# A nanobody against a Naasia N-acetyltransferase

The target is an N-acetyltransferase from Naasia: MTDTTAHDTTAHDSTSNAAAGVPADSTVRFDADTNRYIIELGGAYAGFSQVVLRNDQVVFIHTVIDEKFEGHGLGSRLIKAALEDVRDKGKRIVAVCPFVTAYLTKHPEWASLRDRPTSELLSSLVG

The starting nanobody, numbered sequentially along its chain, is: QVQLVESGGRLVQTGGSLRLSCAASGDTKRIFFTGWFRQAPGKEREFVAAIYLRYDLTYYADSVAGRFTISRDNAKNTVALQMNSLKPEDTAIYYCAALSATPRGGMKKYWGQGTQVTVSS

Computed backbone of the complex, before any changes:
Amino acid sequence: MTDTTAHDTTAHDSTSNAAAGVPADSTVRFDADTNRYIIELGGAYAGFSQVVLRNDQVVFIHTVIDEKFEGHGLGSRLIKAALEDVRDKGKRIVAVCPFVTAYLTKHPEWASLRDRPTSELLSSLVG
Amino acid sequence: QVQLVESGGRLVQTGGSLRLSCAASGDTKRIFFTGWFRQAPGKEREFVAAIYLRYDLTYYADSVAGRFTISRDNAKNTVALQMNSLKPEDTAIYYCAALSATPRGGMKKYWGQGTQVTVSS
Repeated sequence: MTDTTAHDTTAHDSTSNAAAGVPADSTVRFDADTNRYIIELGGAYAGFSQVVLRNDQVVFIHTVIDEKFEGHGLGSRLIKAALEDVRDKGKRIVAVCPFVTAYLTKHPEWASLRDRPTSELLSSLVG
Repeated sequence: QVQLVESGGRLVQTGGSLRLSCAASGDTKRIFFTGWFRQAPGKEREFVAAIYLRYDLTYYADSVAGRFTISRDNAKNTVALQMNSLKPEDTAIYYCAALSATPRGGMKKYWGQGTQVTVSS
């Protein structure tokens, strides 16, 4: 029985490329069961960005790319797709995760949607 | 399983200093975020300071910024809170807390037992 609890927001067709280069196809989806954006390459689970949903904010707290998939630009692709989804849902961005913070520094077009982490927000992460 | 144990809480005078320590044991390699929280009698627990372990990025509540410093010692698997210029309003039970990301994709939260800090006038 196929797991049907994940939201299917597949953005791209996937084509595996074993050479050390930019992946031809990868897919990013949001998993509501774990509150994660997940990136897959050729159907393989390659990494995730953990979020906490809060009011009108999506709070990015931890981003991991599996080391066997590093060097393929998957981290940036994951965050780009995640931020586009946040924007499309009319939400705002909070970067606690250093990976997302670095991405936002390099991509100032997102600045208008960005909120700074507050003490109240940080308190709520651990609860 | 992760266990967090705080130490170092005691009675100190206003203006004094105190260093708290949080020792982590068990499956600690998945911990990515550790923080200090405090709760005074009759009040809600509030954030004090946190550190994102991979990059040593630190966060502080406005009420403690400039007086408290959070740091870590990877060799001892501990996170410390140096508290300077203590005030009576810093009186509270101080809790260590940690976040981990498990292999199954869930986020887990761990809390220590707390250590009492009392600042007398």

All structures and binding outcomes here come from computed predictions, not from measurement.

Round 1. The binder takes four changes: F32M in CDR1, Y52Q and Y59I in CDR2, and M107H in CDR3. F32 and M107 both touch target I61, while Y52 and Y59 hydrogen-bond to the target backbone at I61 and V96, respectively. With these changes, predicted binding goes down sharply, and the starting design remains the baseline. The variant cannot be placed reliably on the target. Removing three aromatic rings at once may dismantle too much of the interface, but no single change can be blamed.

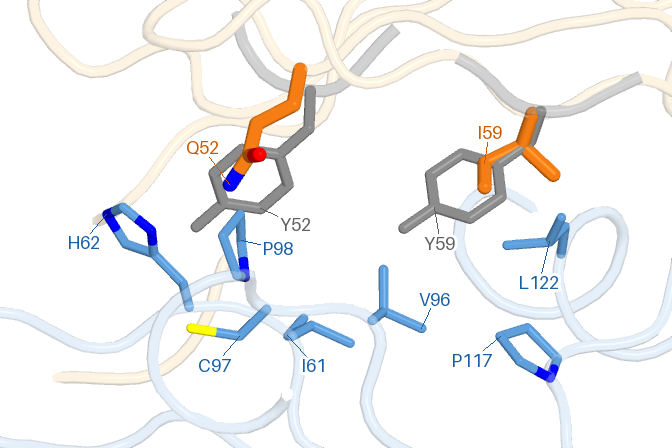
Y52Q and Y59I, overlaid on the earlier design's pose near target I61, H62, V96 and P98, with old side chains gray, new ones orange and target residues blue. In every panel, a dashed line is a polar contact in that particular model; the text follows the consensus of the predictions, so the two can differ.

Round 2. T102S removes a methyl group from a CDR3 residue that only grazes target R36. The binder is predicted to hold the target about as firmly, and the baseline stands. The backbone of S102 hydrogen-bonds to R36, while binder M107 loses target Q50, so gain and loss may cancel.

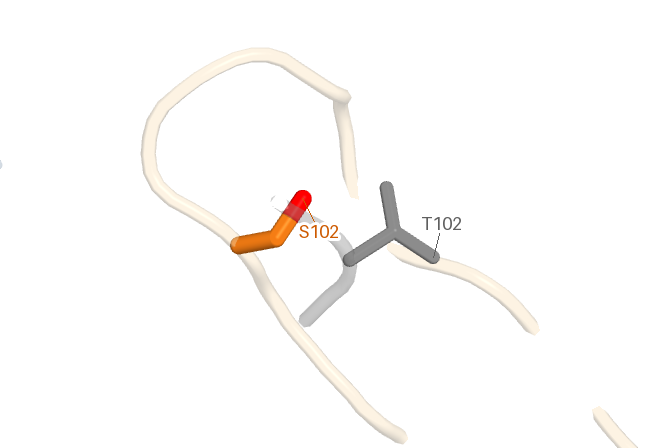
T102S, with no target residue near enough to draw.

Round 3. Y52S is paired with G105R in CDR3. Y52 hydrogen-bonds to target I61 and H62 and rests against C97 and P98; the backbone of binder G105 bonds to target R36. Predicted binding trails that of the baseline, and both changes are dropped. S52 retains only target P98, and R105 makes no lasting contact. Serine is probably too short to replace the ring, and an arginine near target R36 may add repulsion.

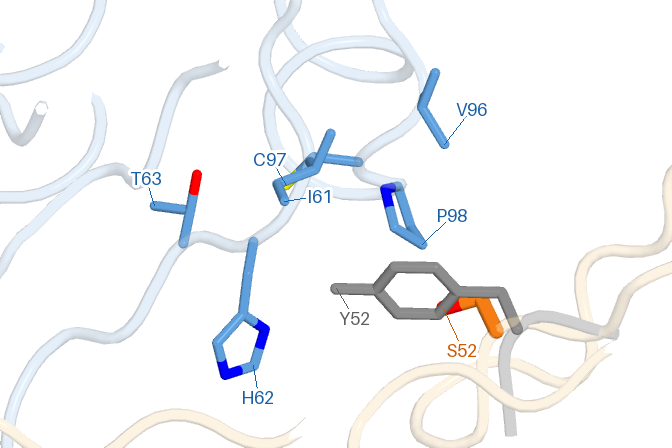
Y52S beside target I61, H62, C97 and P98.

Round 4. Y59S is combined with A97M. Y59 bonds to the backbone of target V96 and touches L122, while binder A97, at the base of CDR3, meets target V126. Binding would probably be severely compromised, so the baseline stays. No dependable pose emerges. Serine may leave a gap, methionine may crowd a close fit, or both.

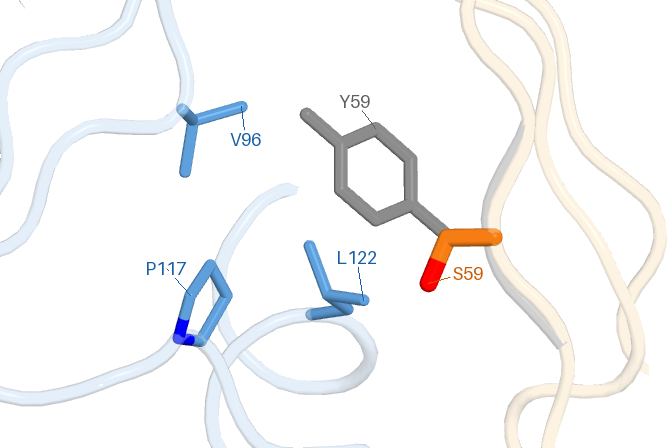
Y59S, overlaid on the earlier design's pose near target V96, P117 and L122.

Round 5. The changes are F33Y in CDR1, where the ring touches target V96, and P103I in CDR3, where the proline has no persistent contact. Predicted binding goes up, and this variant becomes the baseline. I103 lies against target Y45, and its backbone bonds to R36. Binder Y33 only brushes target L122 and V126, while binder Y52 gains nonpolar contact with target I61 and V96 but loses its bond to H62. The new hydrophobic contact at 103 is a plausible cause, although neither change is tested alone.

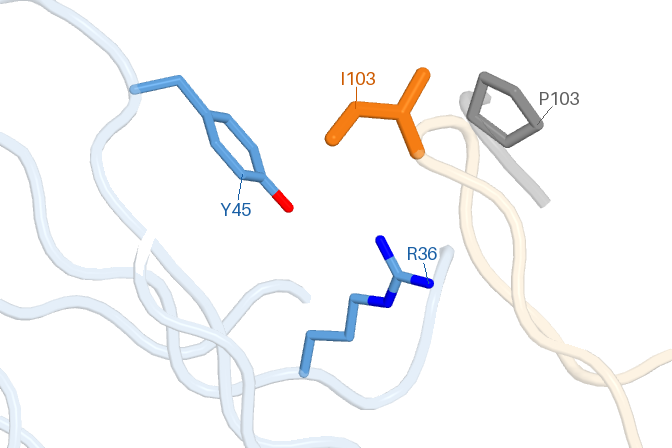
P103I beside target R36 and Y45.

Round 6. T102S is applied to the new baseline, where the backbone of T102 bonds to target R36. The binder is expected to hold the target about as firmly, and the change is not kept. The bond survives, as it needs no particular side chain. Binder F47 and A97 lose contact with target S119 and V126, respectively, at no evident cost.

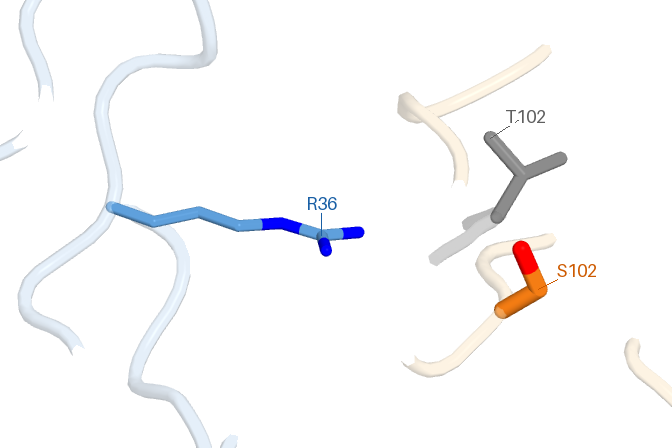
T102S beside target R36.

Round 7. Y55L and L57I alter two CDR2 residues that lean on target P98. Modelled binding falls behind that of the baseline, which is retained. Both replacements still reach P98, while binder Y52 trades its contact with target V96 for a bond to H62. These contacts do not clearly explain the loss, though an aromatic face often suits a proline ring better than leucine does.

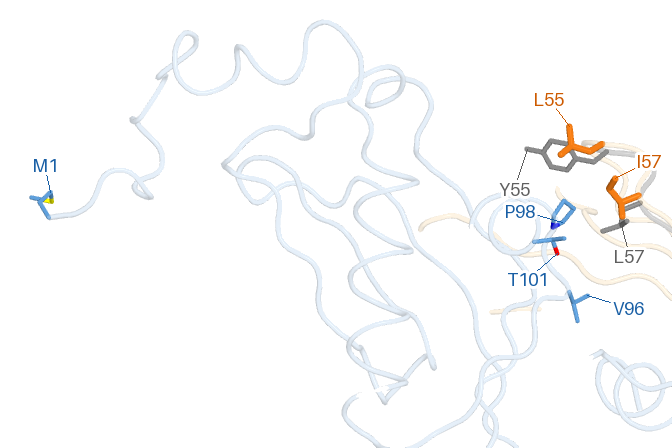
Y55L and L57I near target V96, P98 and T101.

Round 8. R54K and L57M in CDR2 accompany G106P and M107L in CDR3. R54 has no regular partner, L57 touches target P98, G106 skims target R36, and M107 meets target Q50 and I61. Binding would probably be improved, and all four changes enter the baseline. M57 now spans target P98 and T101, while L107 keeps only target I61. Binder K54 stays free and P106 remains marginal. Methionine's longer reach or proline's stiffening of the loop could help, but their effects cannot be separated.

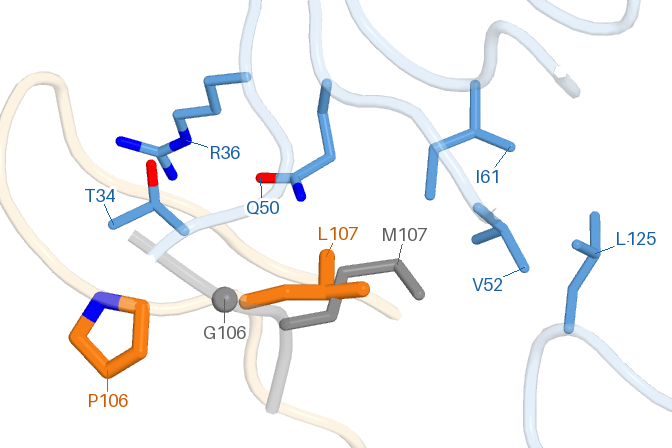
M107L and G106P near target R36, Q50 and I61.

Round 9. K54L replaces a charged binder residue that has no stable contact with the target. Predicted binding goes down, and lysine stays. L54 finds no partner either, and binder F47 loses target S119. The contacts offer little explanation; a position left facing solvent may simply suit a charged side chain better than a hydrophobic one.

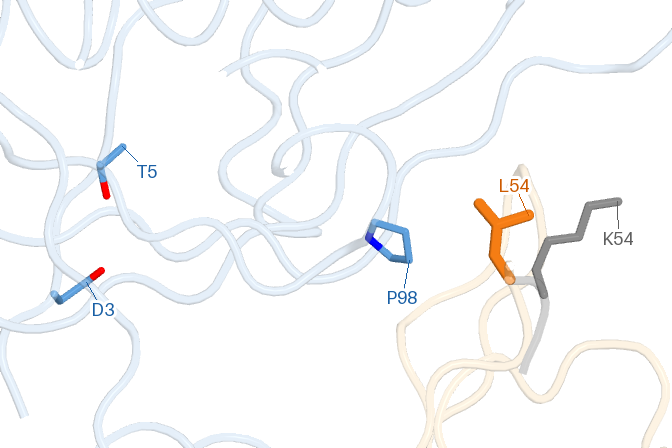
K54L with target D3, T5 and P98.

Round 10. The binder takes F32M, Y52M, Y55F and G105N. F32 touches target I61 and H62, Y52 covers target I61 and V96 through P98, Y55 meets target P98, and G105 bonds to target R36. The variant is predicted to hold the target less firmly and is set aside. M32 keeps only H62 and M52 only P98, while F55 and N105 preserve the earlier contacts. Binder Y33 moves in to bond with target I61, but this apparently cannot offset the loss of two rings.

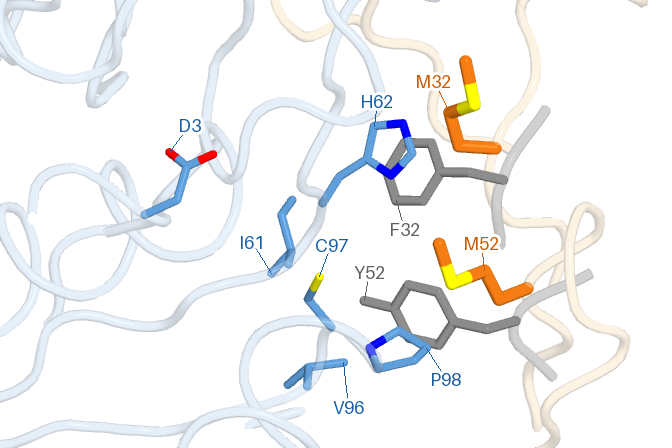
Y52M and F32M near target I61, H62, V96 and P98.

Round 11. Y59L replaces a tyrosine that bonds to the backbone of target V96 and nestles against V96, P117 and L122. Computed binding resembles that of the baseline, which keeps tyrosine. L59 loses the bond and makes only glancing contact with V96. The contacts would suggest a penalty, so this hydrogen bond appears dispensable, at least when a sizeable hydrophobic residue remains.

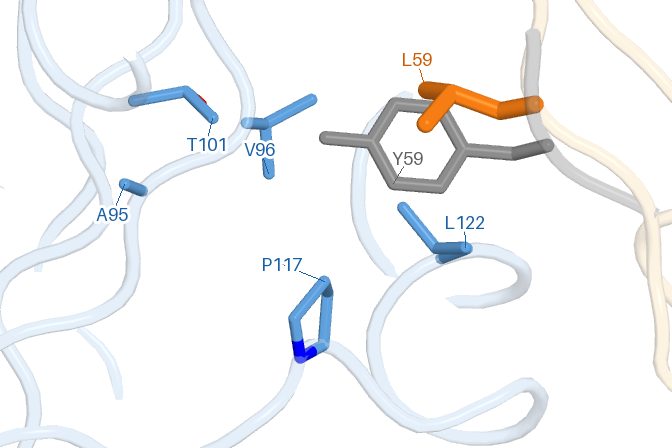
Y59L near target V96, P117 and L122.

Round 12. Y52R comes with K54R. Y52 bonds to target I61 and covers the neighbouring nonpolar patch, whereas K54 has no fixed partner. Binding would probably be greatly compromised, and neither change is kept. R52 holds on to target P98 alone, and R54 remains unengaged. Since the starting design also carries R54, the likelier cause is a charged group at 52, where the target offers hydrophobic surface.

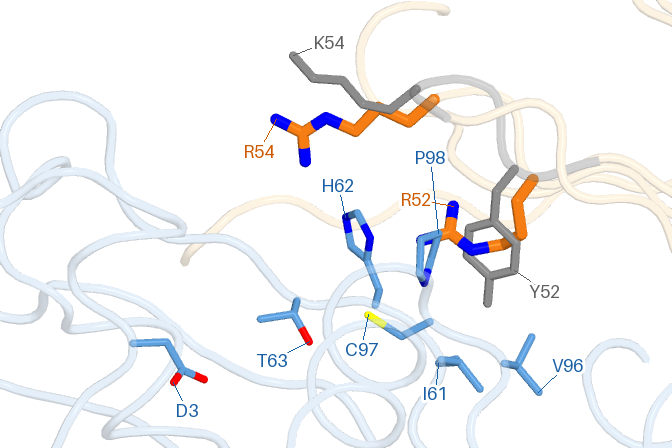
Y52R and K54R near target D3, I61, V96 and P98.

Round 13. G105E adds an acidic side chain to a CDR3 glycine whose backbone bonds to target R36. Predicted binding goes up, and the variant becomes the baseline. The bond persists while the loop's contacts shift: binder A101 gains target F48 and binder L107 gains target Q50, but binder I103 loses backbone bonds to target R36 and Y45, and binder R104 leaves Y45. Negative charge may be welcome near R36, though no salt bridge appears, and the resettled loop could equally be responsible.

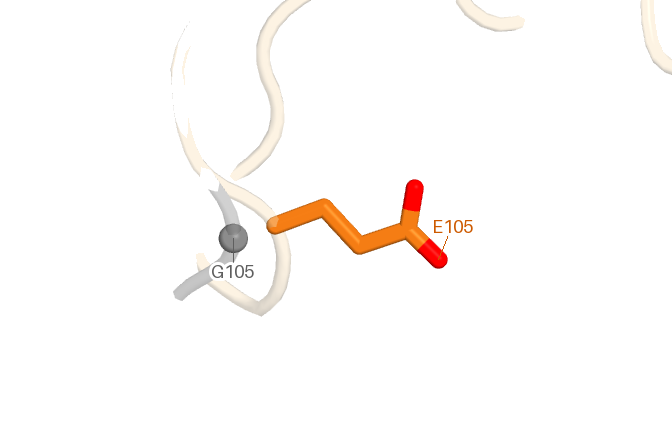
G105E, with no target residue near enough to draw.

Round 14. T102S is now made alongside E105, with the threonine backbone still bonded to target R36. The binder is predicted to hold the target about as firmly, and threonine stays. Serine keeps the bond, again suggesting that the methyl group contributes little.

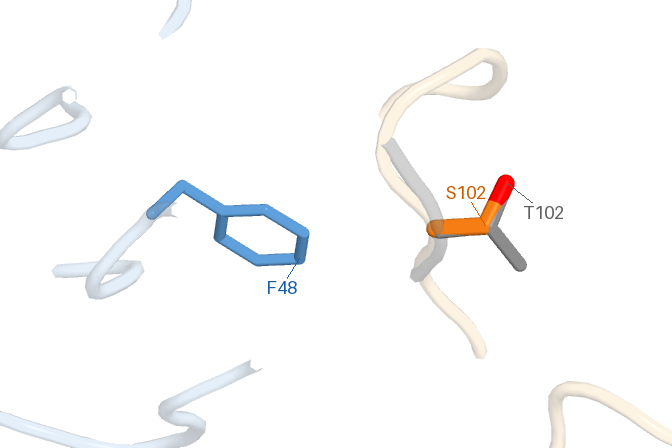
T102S near target F48.

Round 15. Y59N is paired with T102A. Y59 engages target V96, P117 and L122, and binder T102 bonds through its backbone to target R36. Predicted binding trails that of the baseline, so both are discarded. A102 keeps its bond, but N59 only just reaches target L122, and binder M57 loses target T101. Given that leucine is tolerated at 59, a small polar residue beside this nonpolar surface is the likelier fault, although T102A is not tested alone.

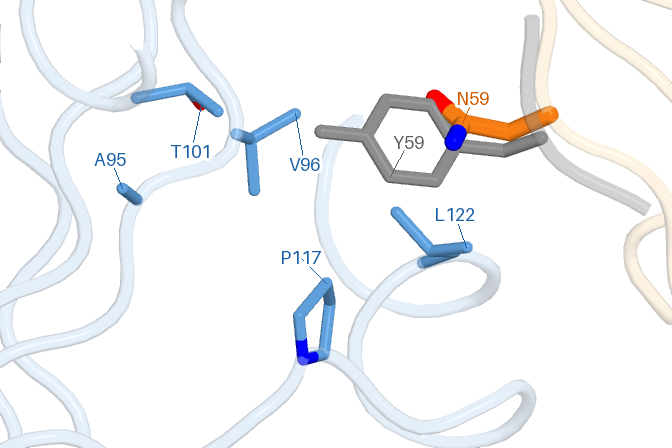
Y59N near target V96, T101, P117 and L122.

Round 16. T102S joins R104D in CDR3. T102 makes its backbone bond to target R36, and binder R104 has no consistent contact. Binding would probably be little affected, and the baseline stands. S102 retains the bond and D104 stays unengaged, so even a charge reversal seems to matter little at 104.

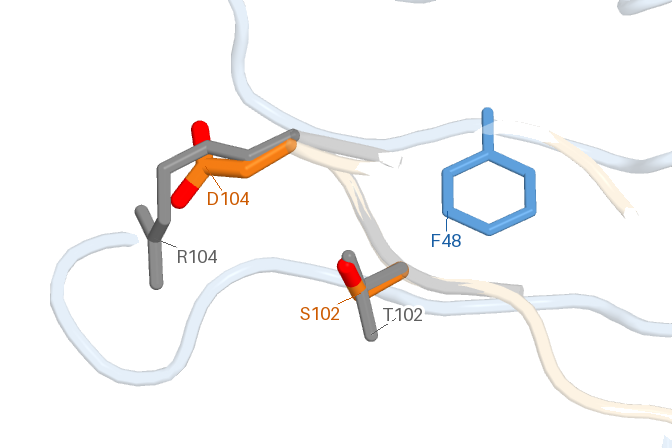
T102S and R104D near target F48.

Round 17. R104D is combined with K109A in CDR3. R104 is free of the target, while K109 lies against target V126. Predicted binding stays about level, and the baseline is unchanged. D104 again finds no partner, and A109 hardly reaches V126. Binder F37, L99 and W111 also cover that valine, which may make the lysine expendable.

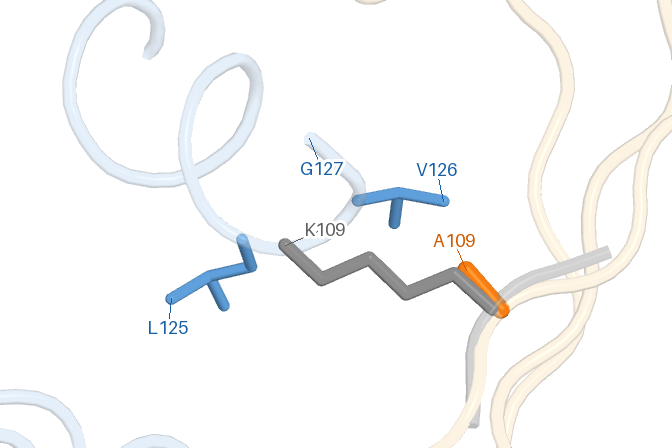
K109A beside target L125, V126 and G127.

The best design comes from round 13 and carries F33Y, R54K, L57M, P103I, E105 in place of glycine, G106P and M107L. It has a confidently modelled interface and is predicted to bind far better than the start: QVQLVESGGRLVQTGGSLRLSCAASGDTKRIFYTGWFRQAPGKEREFVAAIYLKYDMTYYADSVAGRFTISRDNAKNTVALQMNSLKPEDTAIYYCAALSATIREPLKKYWGQGTQVTVSS

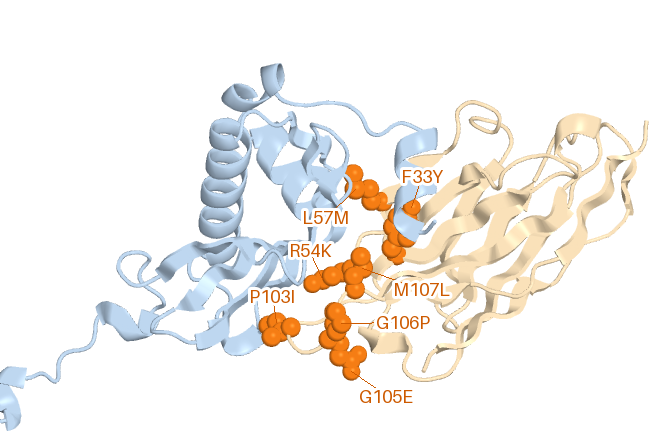
The final complex, with the target pale blue, the binder pale orange and side chains that differ from the start as orange spheres.

The predictions favor broad hydrophobic coverage of target I61 and V96 through P98. Binder Y52 is central, supplying both an aromatic ring and a hydrogen bond to the target backbone; every variant replacing it fares worse, though each also carries other changes. Binder F32, Y55 and M57 surround it, and position 59 appears to need hydrophobic bulk, either tyrosine or leucine. Framework residues F37, F47 and W111, never varied, join binder A97 and L99 in covering the target helix from S119 to V126.

In CDR3, the predictions favor nonpolar I103 against target Y45 and F48, nonpolar L107 against target Q50 and I61, and glutamate at 105, whose backbone, like that of binder T102, bonds to target R36. Positions 102, 104 and 109 tolerate serine, aspartate and alanine, respectively. The predictions argue against small or charged residues at 52, small polar residues at 59, leucine at 54 and the removal of several interface rings at once.